The target is the S-layer protein SbsC C-terminal domain-containing protein.

Target sequence: MTSLTVTSVAGSTSGSTAITVEPGLSSGNSYKYKTAANPTMPSTGQECKTGYTAWKGTDDIAATAGQKIVVAEVDANNKCVGAGMTAVTVKE

Starting nanobody, numbered sequentially rather than by an antibody scheme: QVQLVESGGALVQPGGSLRLSCAASGFTLAGKLVRWYRQAPGKEREWVAGMYSIRGGISYEDSVKGRFTISRDDARNTVYLQMNSLKPEDTAVYYCNVVLPEQYWGQGTQVTVSS

All structures and effects on binding described here come from computation, not from experiment.

## Trial 1: R35L and L100W

The starting nanobody is the first reference, the running best on which mutations are made. Its R35, in CDR1, forms a salt bridge with target D60, lies against target T58 and hydrogen-bonds to that residue's backbone. L100, in CDR3, has no steady contact.

The predicted effect is strongly negative, and the variant cannot be placed reliably on the target. Leucine supplies neither charge nor side-chain hydrogen bonds, making R35L the likelier cause, although the bulky tryptophan may contribute.

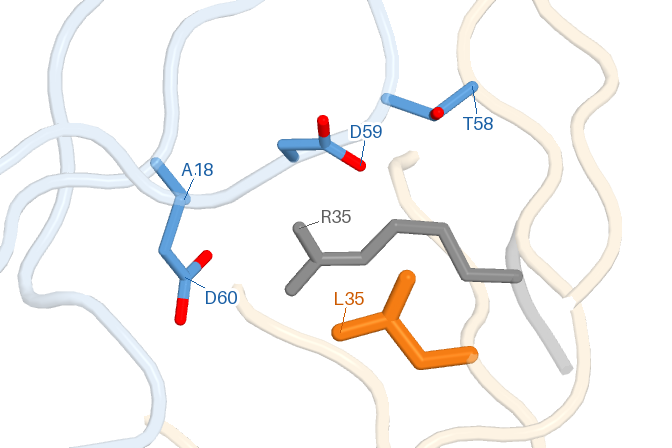
R35L is shown near target A18, T58, D59 and D60, with the old side chain gray, the new one orange and target residues blue. The close-ups each come from a single predicted structure, whose polar contacts are dashed; a bond that most other predictions lack is treated as absent in the text.

## Trial 2: I54R and R55K

Both mutations fall in CDR2, where neither I54 nor R55 touches the target consistently.

Here the predicted effect is positive, and the variant becomes the reference. R54 forms a salt bridge with target E22, packs against E22 and G24, and hydrogen-bonds to the V21 backbone. K55 makes no steady contact. A long, basic side chain near an acidic residue plausibly explains the gain, though the mutations are not tested separately.

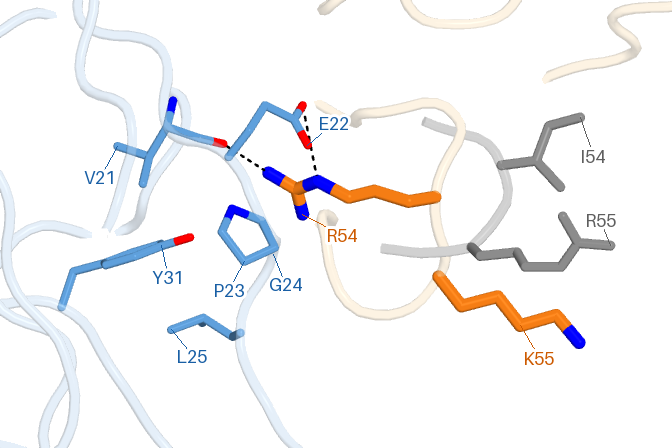
I54R and R55K are shown beside target V21 to L25 and Y31.

## Trial 3: Y52W and P101S

In CDR2, Y52 rests on target T20 and T58 and hydrogen-bonds to the V21 backbone. P101, in CDR3, only grazes target V9.

The predicted effect is neutral, so the reference stands. W52 packs against target T20 and V21 without the tyrosine's hydrogen bond, and S101 remains peripheral. Hydrogen bonds from binder G50 and R54 also disappear. The larger ring seems to fit but to offer no net advantage.

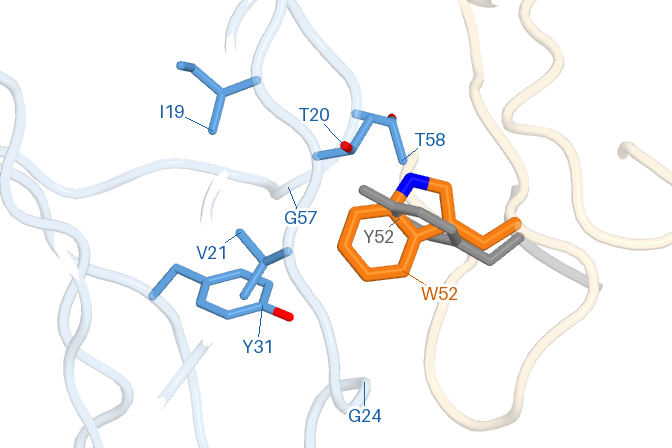
Y52W is shown with target I19, T20, V21, G57 and T58.

## Trial 4: Y52Q and S53G

Y52, with its contacts to target T20, V21 and T58, is now replaced together with its neighbour S53, which has no steady partner.

A large positive effect is predicted, and both mutations enter the reference. Q52 hydrogen-bonds to the backbones of target I19, V21 and G57 and packs against T20, while G53 skims V21 to G24. Binder R54 and K55 gain backbone hydrogen bonds to the target's E22–P23 segment, although a few bonds elsewhere are lost. The glutamine amide, both donor and acceptor, probably suits the exposed backbone, and glycine may let CDR2 settle closer. Their shares cannot be separated.

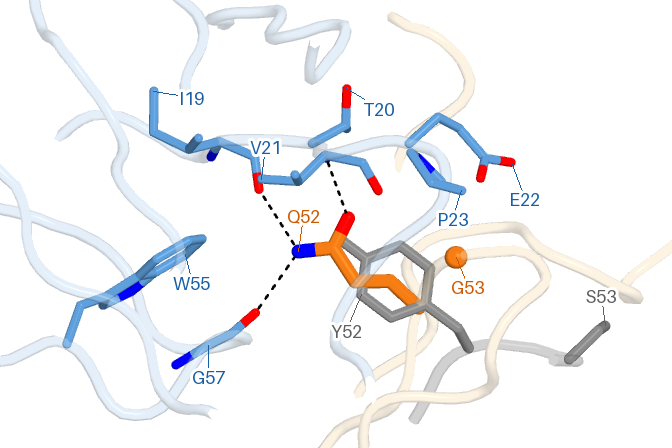
Y52Q and S53G are shown with target I19 to P23, W55 and G57.

## Trial 5: G50F and R54N

Binder G50 hydrogen-bonds through its backbone to target T58. R54 uses its own backbone to bond with target E22 and P23, and packs against the proline.

The predicted effect is strongly negative, with no dependable model of the complex. A phenyl ring may not fit where glycine approaches the target so closely, and asparagine lacks arginine's reach and charge. Either could be responsible, and neither is kept.

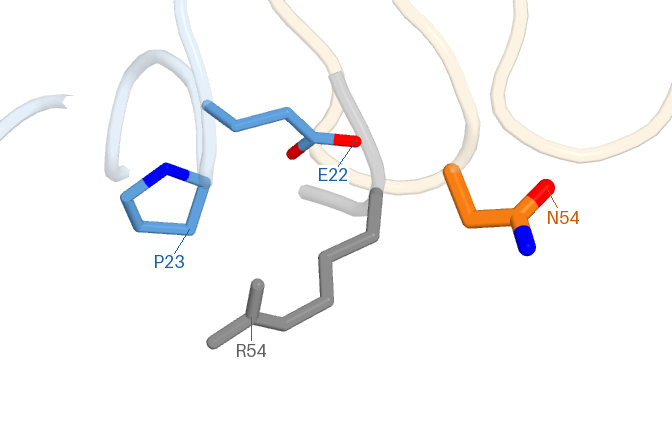
R54N is shown near target E22 and P23, with the variant overlaid on the reference pose.

## Trial 6: L33Q and R35H

In CDR1, L33 lies against target T20 and T58, while R35 engages target T58 and D60.

This pair has a large negative predicted effect and leaves the binding position uncertain. Glutamine puts a polar group where leucine covered two threonines, and histidine is shorter than arginine and mostly uncharged. As in trial 1, losing the positive charge opposite target D60 is a plausible cause, but it is not isolated.

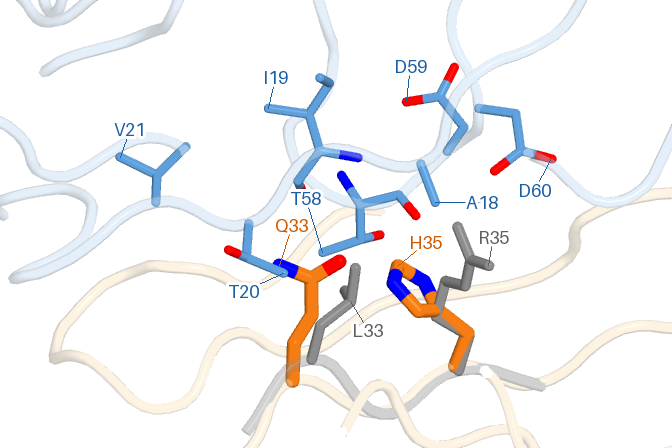
L33Q and R35H, superposed on the reference pose, are shown with target T20, T58 and D60.

## Trial 7: I58T and P101D

Binder I58, in CDR2, has no steady contact, and P101 only brushes target V9.

The predicted effect is positive, and this variant takes over as the reference. Neither new side chain adds a contact. Instead, binder Q52 gains packing against target V21, R54 against E22, and V99 against V9. The benefit may be indirect, through small adjustments of the loops, but the contacts do not establish how it arises.

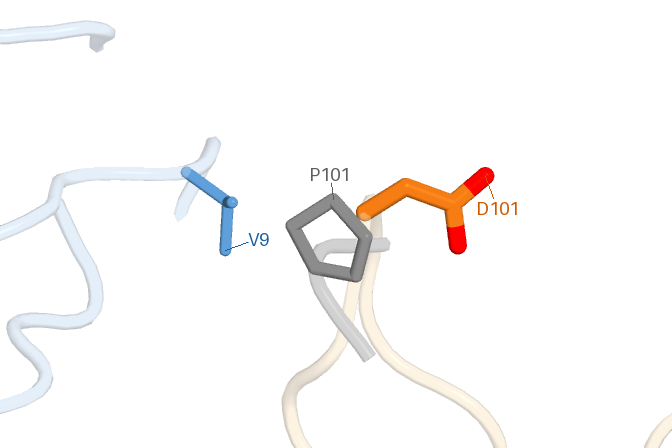
P101D is shown beside target V9.

## Trial 8: L33F and K55R

L33 covers target T20 and T58. K55 by now lies along target P23, G24 and L25, with a backbone hydrogen bond to P23 and another hydrogen bond to S26.

For this pair the predicted effect is negative, and the reference is retained. F33 touches target T20 and V21, while R55 keeps only G24. Binder Y37 and W47 gain contacts, but Q52 loses its packing on target T20 and its bonds to I19 and V21. The phenyl ring may crowd Q52, though the reduced contact at position 55 could also matter.

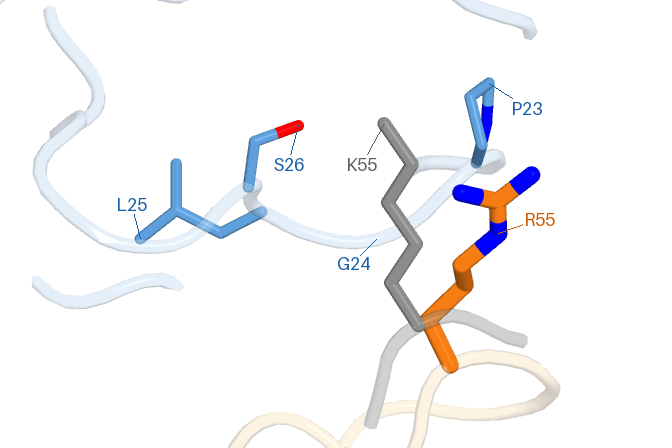
K55R is shown alongside target P23, G24, L25 and S26.

## Trial 9: R35Y and Q52Y

R35 holds target T58 and D60. Q52 bonds to the backbones of target I19, V21 and G57 and packs against T20 and V21.

The predicted effect is strongly negative, and no reliable bound arrangement emerges. Tyrosine at 52 was compatible with earlier designs, so suspicion falls more on position 35, where it cannot form a salt bridge. Giving up the glutamine's hydrogen bonds may add to the loss.

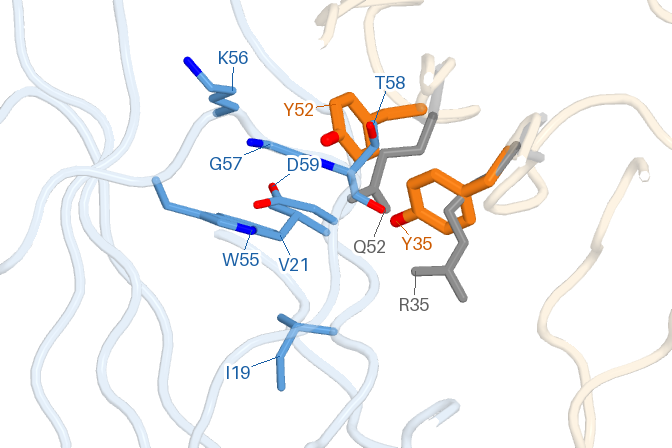
Q52Y and R35Y are overlaid on the reference pose near target I19, V21 and W55 to D59.

## Trial 10: G57L and S59D

Binder G57, in CDR2, barely reaches target L25. Nearby, S59 hydrogen-bonds to the backbones of target K56 and T58, makes a further bond to T58, and packs against K56.

A strongly negative effect is predicted, and the pair is discarded. L57 packs against target L25 and G57, but D59 retains only the packing on K56. Binder G50 and Q52 each lose a hydrogen bond too. Aspartate cannot donate as the serine hydroxyl does, and its charge probably sits poorly near backbone carbonyls, making S59D the likelier cause.

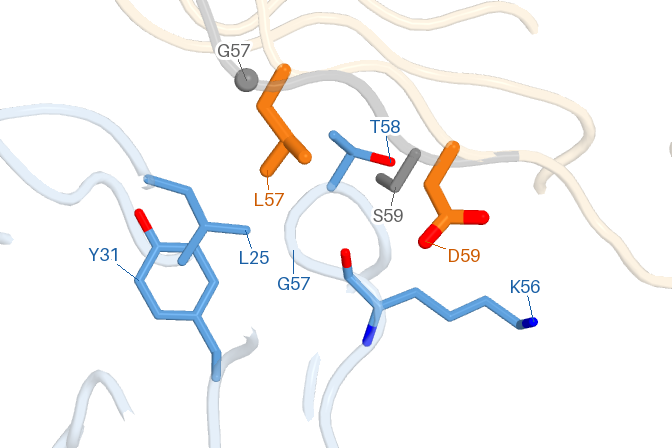
S59D and G57L are shown with target L25, Y31, K56, G57 and T58.

## Trial 11: R35Y and Q103L

The replacement of R35, the partner of target T58 and D60, is now paired with a CDR3 mutation. There, Q103 hydrogen-bonds to target S12 and the A10 backbone.

The predicted effect is negative and large, with no trustworthy placement on the target. Leucine cannot make the glutamine's side-chain bonds, but the recurring feature is the loss of a positive charge at binder position 35.

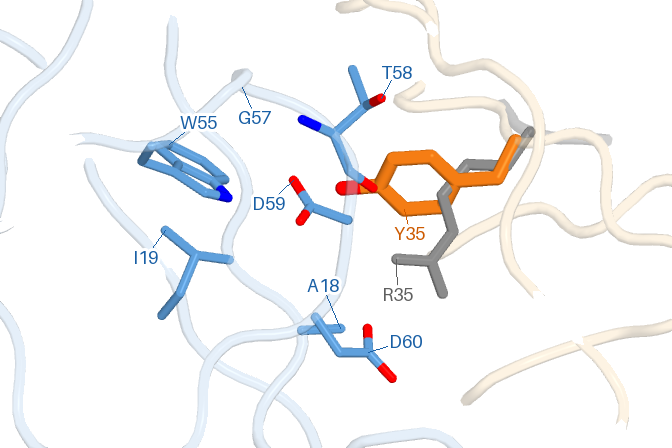
R35Y is superposed on the reference pose near target G57, T58, D59 and D60.

## Trial 12: K55H and G57H

Binder K55 runs along target P23 to S26, whereas binder G57 only grazes target L25.

The predicted effect is neutral, leaving the reference in place. H55 touches the target loop only lightly, while H57 packs against target L25 and hydrogen-bonds to the K56 backbone. Binder R35, Q52 and R54 each lose a contact. Gains at 57 may offset these losses.

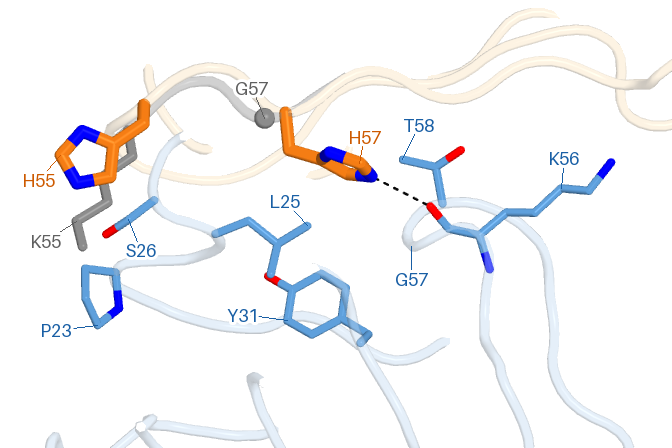
K55H and G57H are shown with target P23, L25, S26 and K56.

## Trial 13: K55Y and G57H

Tyrosine now replaces K55 along target P23 to S26, and histidine again replaces the binder glycine near target L25.

Little net effect is predicted, and neither mutation is adopted. Y55 packs against target P23 and L25. H57 touches target L25 and G57 and again bonds to the K56 backbone. The lysine's charge therefore seems dispensable, at least alongside H57.

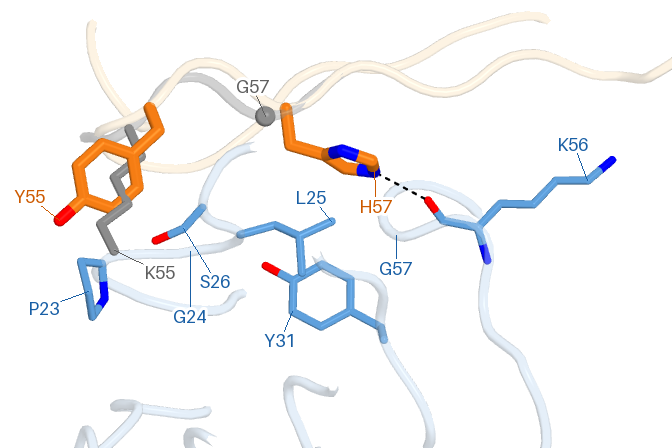
K55Y and G57H are shown with target P23 to S26, K56 and G57.

## Trial 14: G57E and Q103I

Binder G57 has only its faint contact with target L25, and Q103 bonds to target A10 and S12.

The predicted effect is neutral, and the reference carries on. E57 packs against target G24, L25 and Y31 and hydrogen-bonds to the last two, while I103 lies on target G11, S12 and A18. Binder R54 loses its salt bridge and Q52 a hydrogen bond. Packing may substitute for polar contacts at 103, which further implicates R35Y in trial 11.

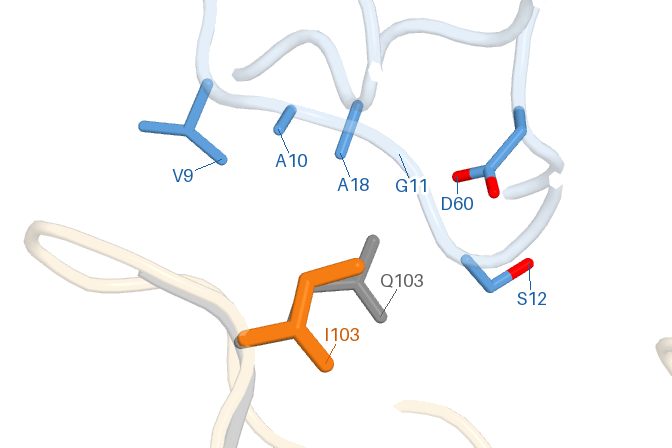
Q103I is shown with target V9 to S12, A18 and D60.

## Trial 15: R35K and R54K

R35 contacts target T58 and pairs with D60. R54 pairs with target E22 and also packs against and bonds to E22 and P23.

With both arginines exchanged, the predicted effect is neutral and the reference stays. K35 keeps the D60 salt bridge but releases T58. K54 keeps its backbone bonds and P23 packing without the E22 salt bridge. Charge thus appears to be the key at 35, whereas the ion pair at 54 seems optional.

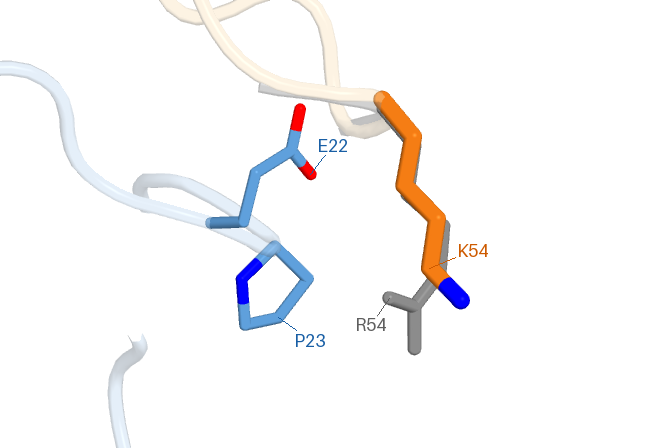
R54K is shown beside target E22 and P23.

## Trial 16: R35K and G57D

Lysine again replaces R35 opposite target T58 and D60, this time with aspartate replacing the binder glycine that brushes target L25.

No appreciable effect is predicted, so neither is carried forward. K35 again pairs with target D60, and D57 packs against target L25 and bonds to its backbone. Binder K55 gains hydrogen bonds while R54 loses contacts. The apparent tolerance of position 57 strengthens the case against S59D in trial 10.

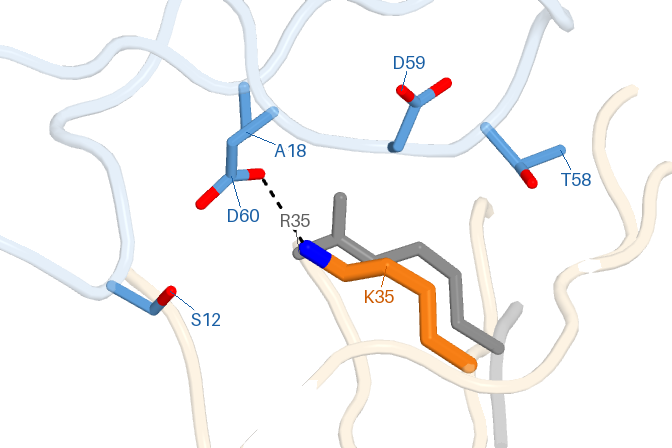
R35K is shown with target S12, A18, T58, D59 and D60.

## Trial 17: G31R and D101E

Both residues are peripheral: binder G31, in CDR1, grazes target E22, and D101 grazes target V9.

The predicted effect is neutral, and the reference is unchanged. R31 forms a salt bridge with target E22, while E101 stays marginal. An exposed ion pair may add little, especially with a glutamate that binder R54 already engages.

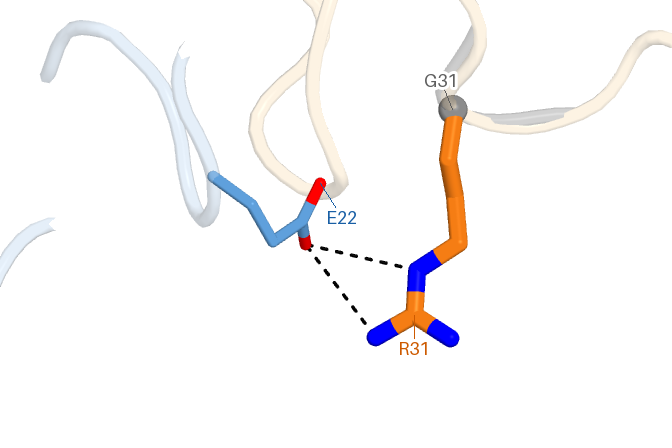
G31R is shown beside target E22.

## Final design and what the target favors

The best design is that of trial 7, carrying Y52Q, S53G, I54R, R55K, I58T and P101D. Its predicted binding is far better than that of the starting nanobody, and its interface is modelled with confidence.

Final sequence: QVQLVESGGALVQPGGSLRLSCAASGFTLAGKLVRWYRQAPGKEREWVAGMQGRKGGTSYEDSVKGRFTISRDDARNTVYLQMNSLKPEDTAVYYCNVVLDEQYWGQGTQVTVSS

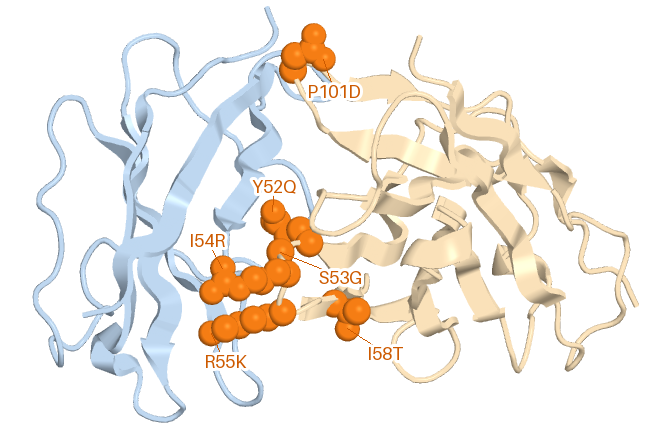
The final complex is shown with the target pale blue, the binder pale orange and side chains that differ from the start as orange spheres.

The predictions favor a binder that grips the target's K56–D60 loop. Binder position 35 needs a long, positive side chain facing D60: arginine or lysine serves, whereas every variant with leucine, histidine or tyrosine there fares far worse. Around target T58, the favored arrangement is leucine at 33, glycine at 50 and serine at 59. Framework W47 and D62, never varied, add packing on this loop and a salt bridge with target K56.

Along target I19 to S26, the models favor backbone hydrogen bonding, supported by glutamine at 52 with glycine at 53, and a long, basic residue at 54. In CDR3, V99 packs against target V9, A18 and T20, and position 103 accepts glutamine or isoleucine. Positions 55, 57 and 101 tolerate several side chains, and extra contacts from 31 or 57 bring no predicted gain.

The changes to avoid are loss of the charge at 35, bulk at 50, aspartate at 59, and glutamine or phenylalanine at 33. Each was tested alongside a second mutation, so these are inferences, best supported at position 35.